# Side-chain changes in a minibinder against a hydrogenase maturation protease

A glutamate beside a patch of leucines marks the binding site on the target, a hydrogenase maturation protease from Candidatus Edwardsbacteria. The binder is a helical miniprotein of 70 residues.

Target sequence: MSEKAKTLILGMGNAIASDDAIGLIIAEQIKQDPKFTGIDVETIESGGLAILESLQGYHSAIIIDSIKTGLRRPGEIIRFRPEDFDCTQRSAGVHDVGFFTSLKLGRKLNMKIPERIEIIAVEILENRRVSEDITPEVRAAIDPVIEMIKGMV

Starting binder sequence: HLTPEEQEDVRILTELFDYFLDKLNNAPLSPAERRTIEATVRNIIALPAEYNPEISRRQARAFRAYEATQ

Computed backbone of the complex, before any changes:
Amino acid sequence: MSEKAKTLILGMGNAIASDDAIGLIIAEQIKQDPKFTGIDVETIESGGLAILESLQGYHSAIIIDSIKTGLRRPGEIIRFRPEDFDCTQRSAGVHDVGFFTSLKLGRKLNMKIPERIEIIAVEILENRRVSEDITPEVRAAIDPVIEMIKGMV
Amino acid sequence: HLTPEEQEDVRILTELFDYFLDKLNNAPLSPAERRTIEATVRNIIALPAEYNPEISRRQARAFRAYEATQ
């Protein structure tokens, strides 16, 4: 397989934190979907620095995560690129403090970070419950996110 | 002496160094993965020399200790 079209789909979250698992759930469904045969799909529950290692060597990446802006209804889908983010990053949806600074430094370090990174984030409630179940509002985002990703690969 | 931005860069570079050195010491890595991470660690060590040479020297000692076990 040529590496010229190599794309990583990366789901992020916390499996025991209710709606914060949404990125993991979507990525696991994509892994099992025959329409995505041949596309690398990974999940990460650890902090954002591990993301840089996972991203190395891919030409593009699609990151699926949750976001807690408080400005949208739970289940709403937000698509953005890292370069579209305010440098203050107070409402960043990616789980780790300094993720966007880490991307900047990774490029300075000549790490093979993908030239195109798209983030698809699902708005969740700020309030976390210890649960493996997600709310109906956030569950309703699964199929729309998968359809969006099909259009991007 | 360092700006706030430079201080944040140093903090993140230090976290990256610690993360990747731990992977080199403790993770199952293919030869290609190992070479890539080693190159990255060398770049991390060189970059802080502009900001704080003492941090760069400390990291270089830790990386040489790893290399001695290979």
């Amino acid at each position: 397989m040529s590496e010229k079209a190599k794309t990583l789909i990366l789901g992020m979250g916390n499996a025991i934190a209710s709606d914060d698992a949404i990125g993991l759930i979507i990525a696991e469904q994509i892994k099992q979907d025959p329409k995505f045969t041949g596309i690398d799909v990974e999940t990460i529950e650890s902090g954002g620095l591990a993301i840089l290692e996972s991203l190395q060597g891919y030409h593009s990446a699609i990151i699926i995560d949750s976001i807690k802006t408080g400005l949208r209804r739970p289940g709403e889908i937000i698509r953005f690129r890292p370069e579209d983010f305010d440098c203050t990053q107070r409402s960043a949806g990616v789980h780790d403090v300094g993720f966007f600074t880490s991307l900047k430094l990774g490029r300075k370090l000549n790490m093979k970070i993908p030239e195109r990174i798209e983030i698809i984030a699902v708005e969740i409630l700020e309030n976390r419950r210890v649960s493996e179940d997600i709310t109906p509002e956030v569950r309703a985002a699964i199929d729309p996110v998968i359809e969006m990703i099909k259009g991007m690969v | 002496h360092l700006t706030p931005e430079e201080q944040e860069d140093v903090r993140i570079l230090t976290e990256l160094f610690d993360y990747f050195l731990d992977k080199l010491n403790n993770a199952p890595l293919s030869p290609a993965e190992r070479r890539t991470i080693e190159a990255t660690v060398r770049n991390i060590i060189a970059l802080p020399a502009e900001y704080n040479p003492e941090i760069s020297r400390r990291q270089a000692r830790a990386f040489r200790a790893y290399e001695a076990t290979q």

All structures and binding outcomes here are computed, not measured.

Initially, the binder's first helix lies across target Leu49, Leu105 and Leu109 and forms salt bridges to target Glu53 and Lys104. Its second helix also meets Leu109. Each variant is made from and compared with the current lead, the best design up to that point.

## E15M

The E15M variant is built from the starting design and is predicted to be the stronger binder. In the first helix, Glu15 rests against target Leu49, whereas methionine only grazes it, and binder Leu16 loses contact with target Leu52. The contacts do not explain the gain, though removing a charge beside a leucine may help. The change is kept.

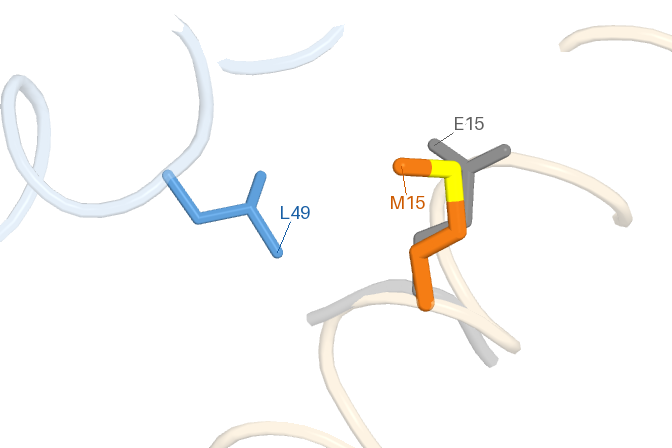
E15M beside target Leu49, with the old side chain in gray, the new one in orange and the target in blue. Here and below, any dashes link polar atoms that lie close in one sampled model; the text goes by what most predictions agree on, which may be fewer bonds.

## E8H/I12F/L13F/Y19M

Introducing E8H/I12F/L13F/Y19M sharply lowers predicted affinity. In the current lead, these first-helix residues cover target Thr101, Leu105, Leu109 and Leu49, and Tyr19 hydrogen-bonds to target Glu53. The variant cannot be placed reliably on the target. Crowding by two phenyl rings and loss of the tyrosine hydroxyl are both plausible causes.

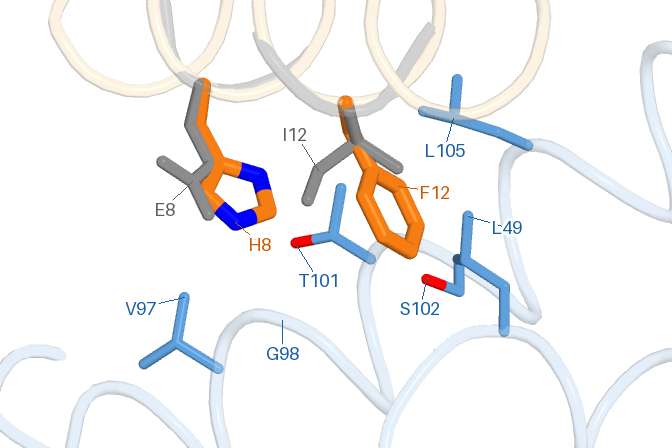
I12F and E8H laid onto the earlier design's pose, near target Thr101, Ser102 and Leu105.

## L16M

By the model's reckoning, L16M is a much stronger binder than the current lead. Leu16, in the first helix, touches only target Leu49, while methionine also reaches Ser102, Leu105 and Leu109. Its longer, unbranched chain probably lets it span the two sides of the hydrophobic patch. This variant becomes the current lead.

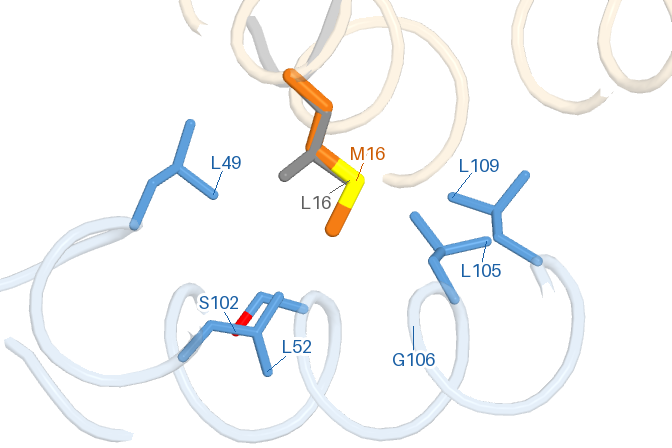
L16M among target Leu49, Ser102, Leu105 and Leu109.

## I12L/F20I/I44F/L47N

Built from the new lead, I12L/F20I/I44F/L47N is predicted to bind far more weakly. Beforehand, binder Ile12 meets target Thr101, Ser102 and Leu105, Phe20 meets target Glu53 and Met111, and second-helix Ile44 and Leu47 meet target Leu109. No dependable bound arrangement emerges, perhaps because so much nonpolar packing is reshaped at once.

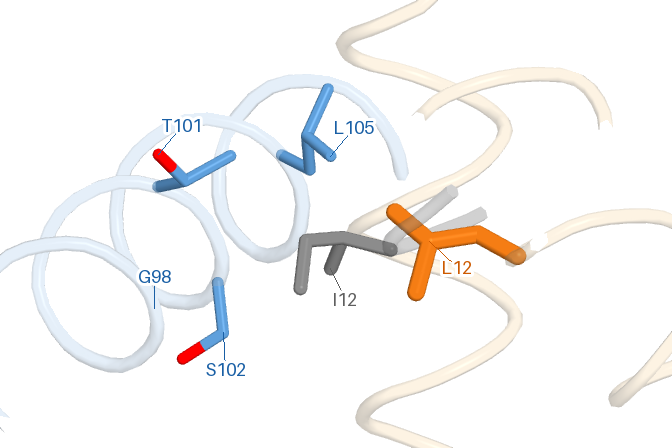
I12L superimposed on the earlier design's pose, with target Thr101, Ser102 and Leu105.

## E8Q/L13Y/M15S/Y19H

Introducing E8Q/L13Y/M15S/Y19H into the first helix greatly reduces computed affinity. The changes replace Leu13, which lies against target Leu105 and Leu109, and Tyr19, which bonds to target Glu53, along with residues facing target Thr101 and Leu49. The variant's placement is uncertain, so the loss cannot be traced to any one contact.

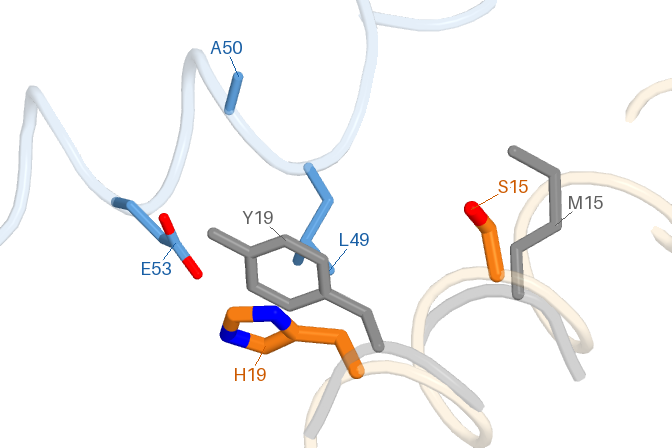
Y19H and M15S with target Leu49, Ala50 and Glu53.

## L13W/K23R/N43M/I44W

The model rates L13W/K23R/N43M/I44W a much weaker binder than the current lead. Binder Leu13, Asn43 and Ile44 normally converge on target Leu109 from two helices, while Lys23 pairs with target Glu53. Two tryptophans may overfill the space around Leu109, but there is no trustworthy complex to confirm this.

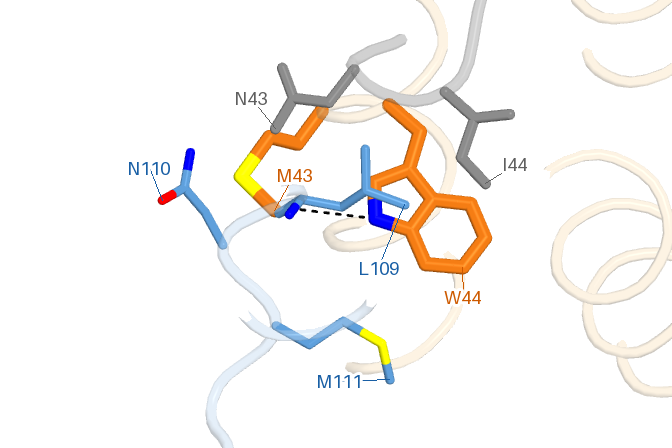
N43M and I44W near target Leu109, Asn110 and Met111.

## L13F

The L13F variant, made from the current lead, is by far the weaker binder in the prediction. Leu13 fits against target Leu105 and Leu109, and phenylalanine alone is enough to leave the binder without a convincing placement. Both side chains are hydrophobic, which suggests that the ring's size or shape is at fault.

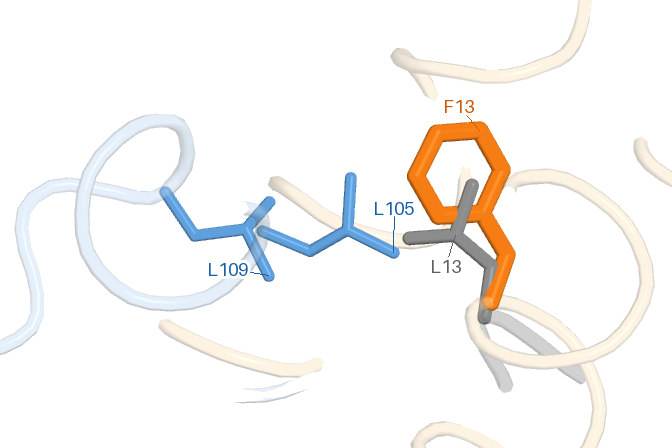
L13F beside target Leu105 and Leu109.

## N43V

Introducing N43V into the second helix steeply lowers expected affinity. Asn43 touches target Leu109 and hydrogen-bonds to its backbone. A valine side chain cannot make that bond and is also poorly suited to helices. The missing bond is a likely cause, although the variant's bound geometry is unresolved.

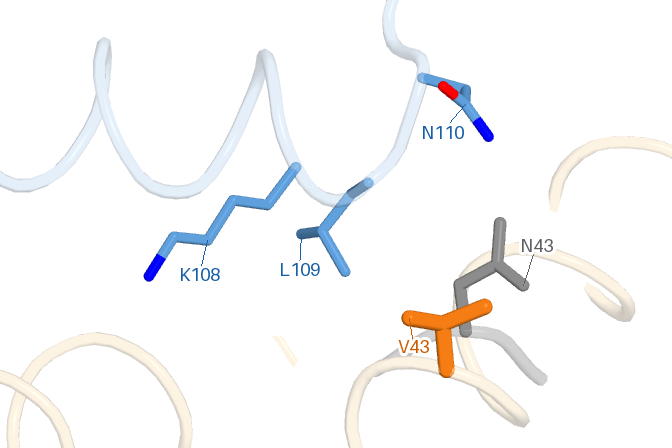
N43V with target Lys108, Leu109 and Asn110.

## L13Y

As modelled, L13Y binds much more weakly than the current lead. Tyrosine retains leucine's contacts with target Leu105 and Leu109, but binder Glu8 no longer rests on target Thr101. Together with L13F, this suggests that a ring here disturbs the seating of the first helix, even when local contacts survive.

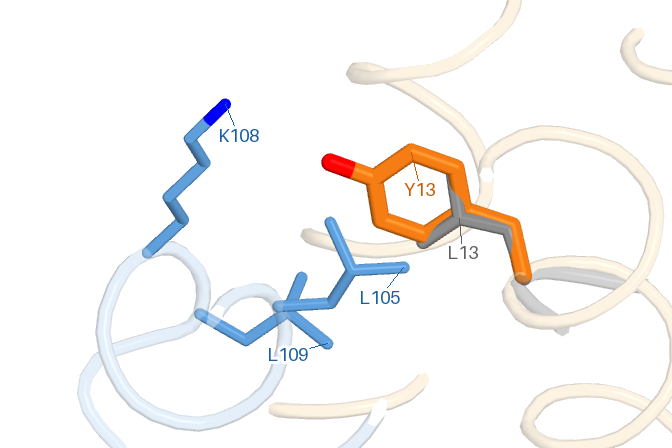
L13Y with target Leu105, Lys108 and Leu109.

## E8L/D9H/M15E/A27E

Derived from the current lead, E8L/D9H/M15E/A27E is predicted to be the weaker binder. His9 keeps Asp9's contact with target Leu105 but not its salt bridge to Lys104, and binder Met16 loses Leu105. Position 8 still meets target Thr101, position 15 still skims Leu49, and loop position 27 has no stable partner. The lost bridge and the restored charge at 15 may both contribute.

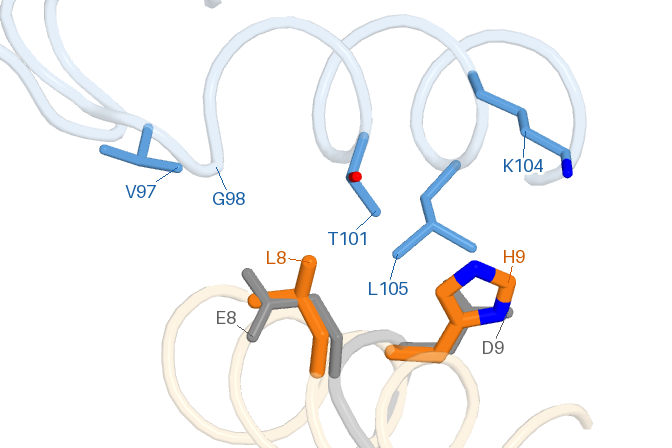
D9H and E8L near target Thr101, Lys104 and Leu105.

## I12V/E33R/P48M/P53E

Introducing I12V/E33R/P48M/P53E raises predicted affinity. In the second helix, Arg33 forms a salt bridge to target Glu53, where Glu33 had no lasting contact. Val12 keeps isoleucine's contacts with target Thr101, Ser102 and Leu105, although binder Met16 loses Ser102. Binder positions 48 and 53, in the second and third helices, make no steady contact before or after.

The new charge pair is an attractive explanation, but its effect is not separated from those of the smaller valine and the proline replacements. All four changes are carried forward.

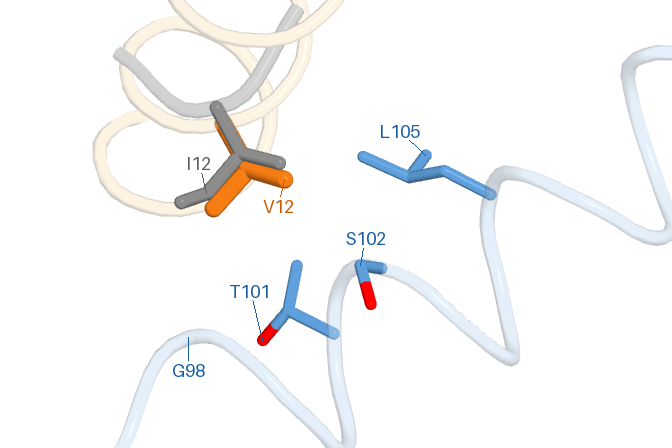
I12V with target Gly98, Thr101, Ser102 and Leu105.

## V12L

The V12L variant is built on this new lead and is computed to bind more weakly. Valine touches target Thr101, Ser102 and Leu105, whereas leucine retains only Thr101. Isoleucine also reaches all three, so branching close to the backbone, which it shares with valine, appears to suit this spot.

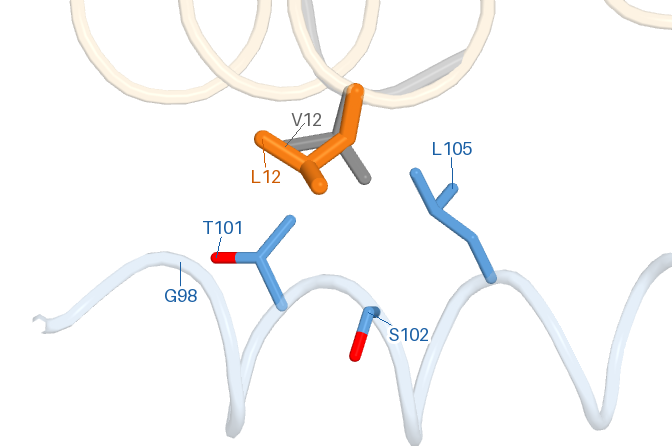
V12L beside target Thr101, Ser102 and Leu105.

## E5R

Introducing E5R leaves predicted affinity about the same. Near the start of the first helix, Glu5 forms a salt bridge with target Lys104. Arginine pairs with target Asp86 instead but brings a positive charge close to Lys104, so attraction and repulsion may offset each other. The current lead keeps Glu5.

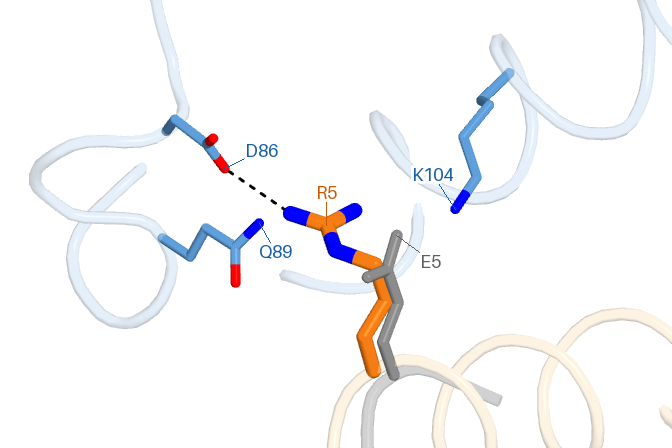
E5R with target Asp86, Gln89 and Lys104.

## M15Q

By the model's estimate, M15Q binds about as well as the current lead. Glutamine, like methionine, only brushes target Leu49. This supports the idea that the earlier gain at position 15 comes from removing a charge rather than from methionine's packing. Met15 stays.

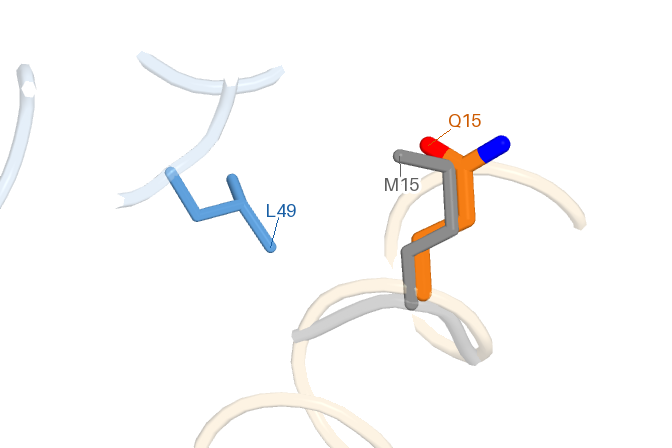
M15Q next to target Leu49.

## M16N

Made from the current lead, M16N is predicted to be a far weaker binder. Asparagine gives up methionine's contacts with target Leu105 and Leu109, lying against Gly48 and Leu49 and hydrogen-bonding to the backbone of Leu49 and Ala50. Binder Tyr19 also trades its packing against target Glu53 for Ala50. The new hydrogen bonds apparently cannot replace a nonpolar span across the patch.

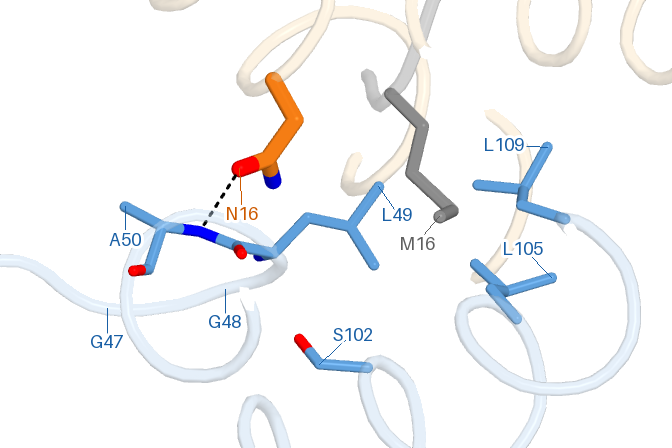
M16N among target Gly48, Leu49, Ala50, Leu105 and Leu109.

## E5N

Introducing E5N roughly preserves modelled affinity. The salt bridge to target Lys104 disappears, and asparagine finds no regular partner. That bridge therefore seems dispensable, possibly because binder Asp9 also pairs with the lysine. The change is not adopted.

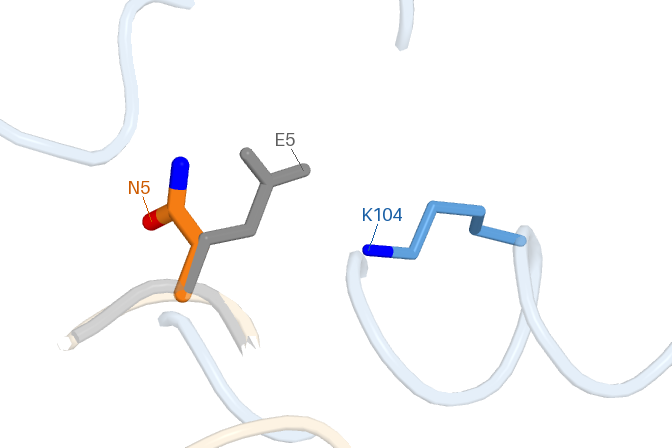
E5N near target Lys104.

## M15E/M16L/P31D/E53P

The model judges M15E/M16L/P31D/E53P a weaker binder than the current lead. Leu16 holds target Leu49 but loses Leu105 and Leu109, and binder Phe20 loses target Glu53. Position 15 remains marginal to Leu49, and binder positions 31 and 53 still lack steady contacts. Undoing the two earlier gains at 15 and 16 probably explains the decline, though this variant isolates neither.

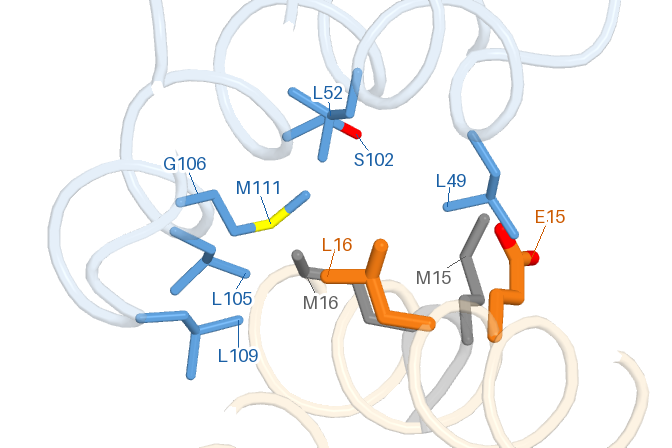
M16L and M15E with target Leu49, Leu105 and Leu109.

## Y51F

The Y51F variant, built from the current lead, is expected to bind more weakly. Tyr51, in the second helix, lightly touches target Leu105 and Lys108, while phenylalanine makes no persistent contact. Binder Asp9 and Lys23 also lose their packing against target Leu105 and Glu53, respectively. The hydroxyl may help position the binder, but its sparse contacts do not show how.

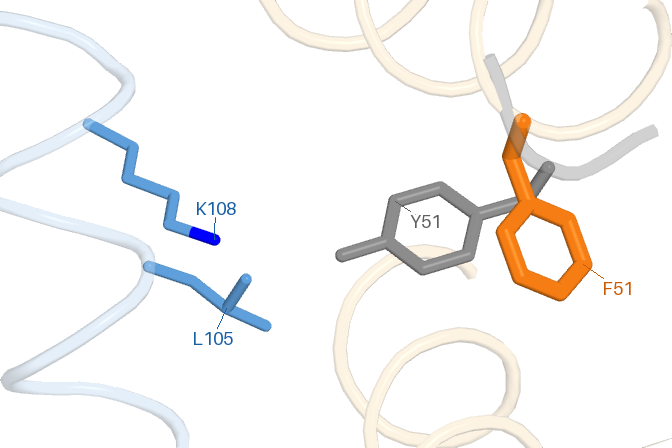
Y51F beside target Leu105 and Lys108.

## The final design and the target's preferences

The best design overall carries I12V/E15M/L16M/E33R/P48M/P53E. It is predicted to bind far more strongly than the starting design, and its interface is modelled with confidence.

Final binder sequence: HLTPEEQEDVRVLTMMFDYFLDKLNNAPLSPARRRTIEATVRNIIALMAEYNEEISRRQARAFRAYEATQ

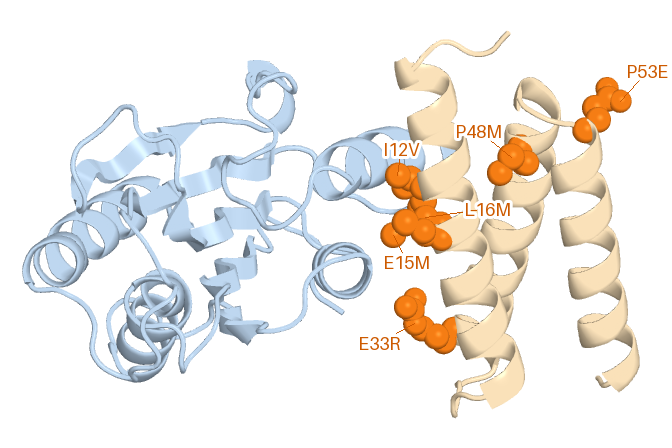
The final complex, with the target in pale blue, the binder in pale orange and side chains that differ from the start as orange spheres.

The predictions favor closely fitted nonpolar side chains over target Leu49, Leu105 and Leu109. Methionine at binder position 16 reaches all three and gives the clearest single gain. Position 13 does best with leucine, and position 12 suits valine or isoleucine. Binder Ile44 and Leu47 add packing on Leu109, while Phe20 and Thr40 cover target Met111, though none of these four is tested alone.

Around this core, the predictions favor keeping binder Asn43 for its bond to the Leu109 backbone, along with Tyr51. In the final model, binder Tyr19, Lys23 and Arg33 offer target Glu53 a hydrogen bond and two positive charges, and Asp9 pairs with target Lys104. Support for these four comes only from combined changes. Position 5 is tolerant, and position 15 accepts uncharged methionine or glutamine.

The computed results argue against aromatic rings at 13, leucine at 12, leucine or asparagine at 16, glutamate at 15, and removal of the polar groups at 43 and 51.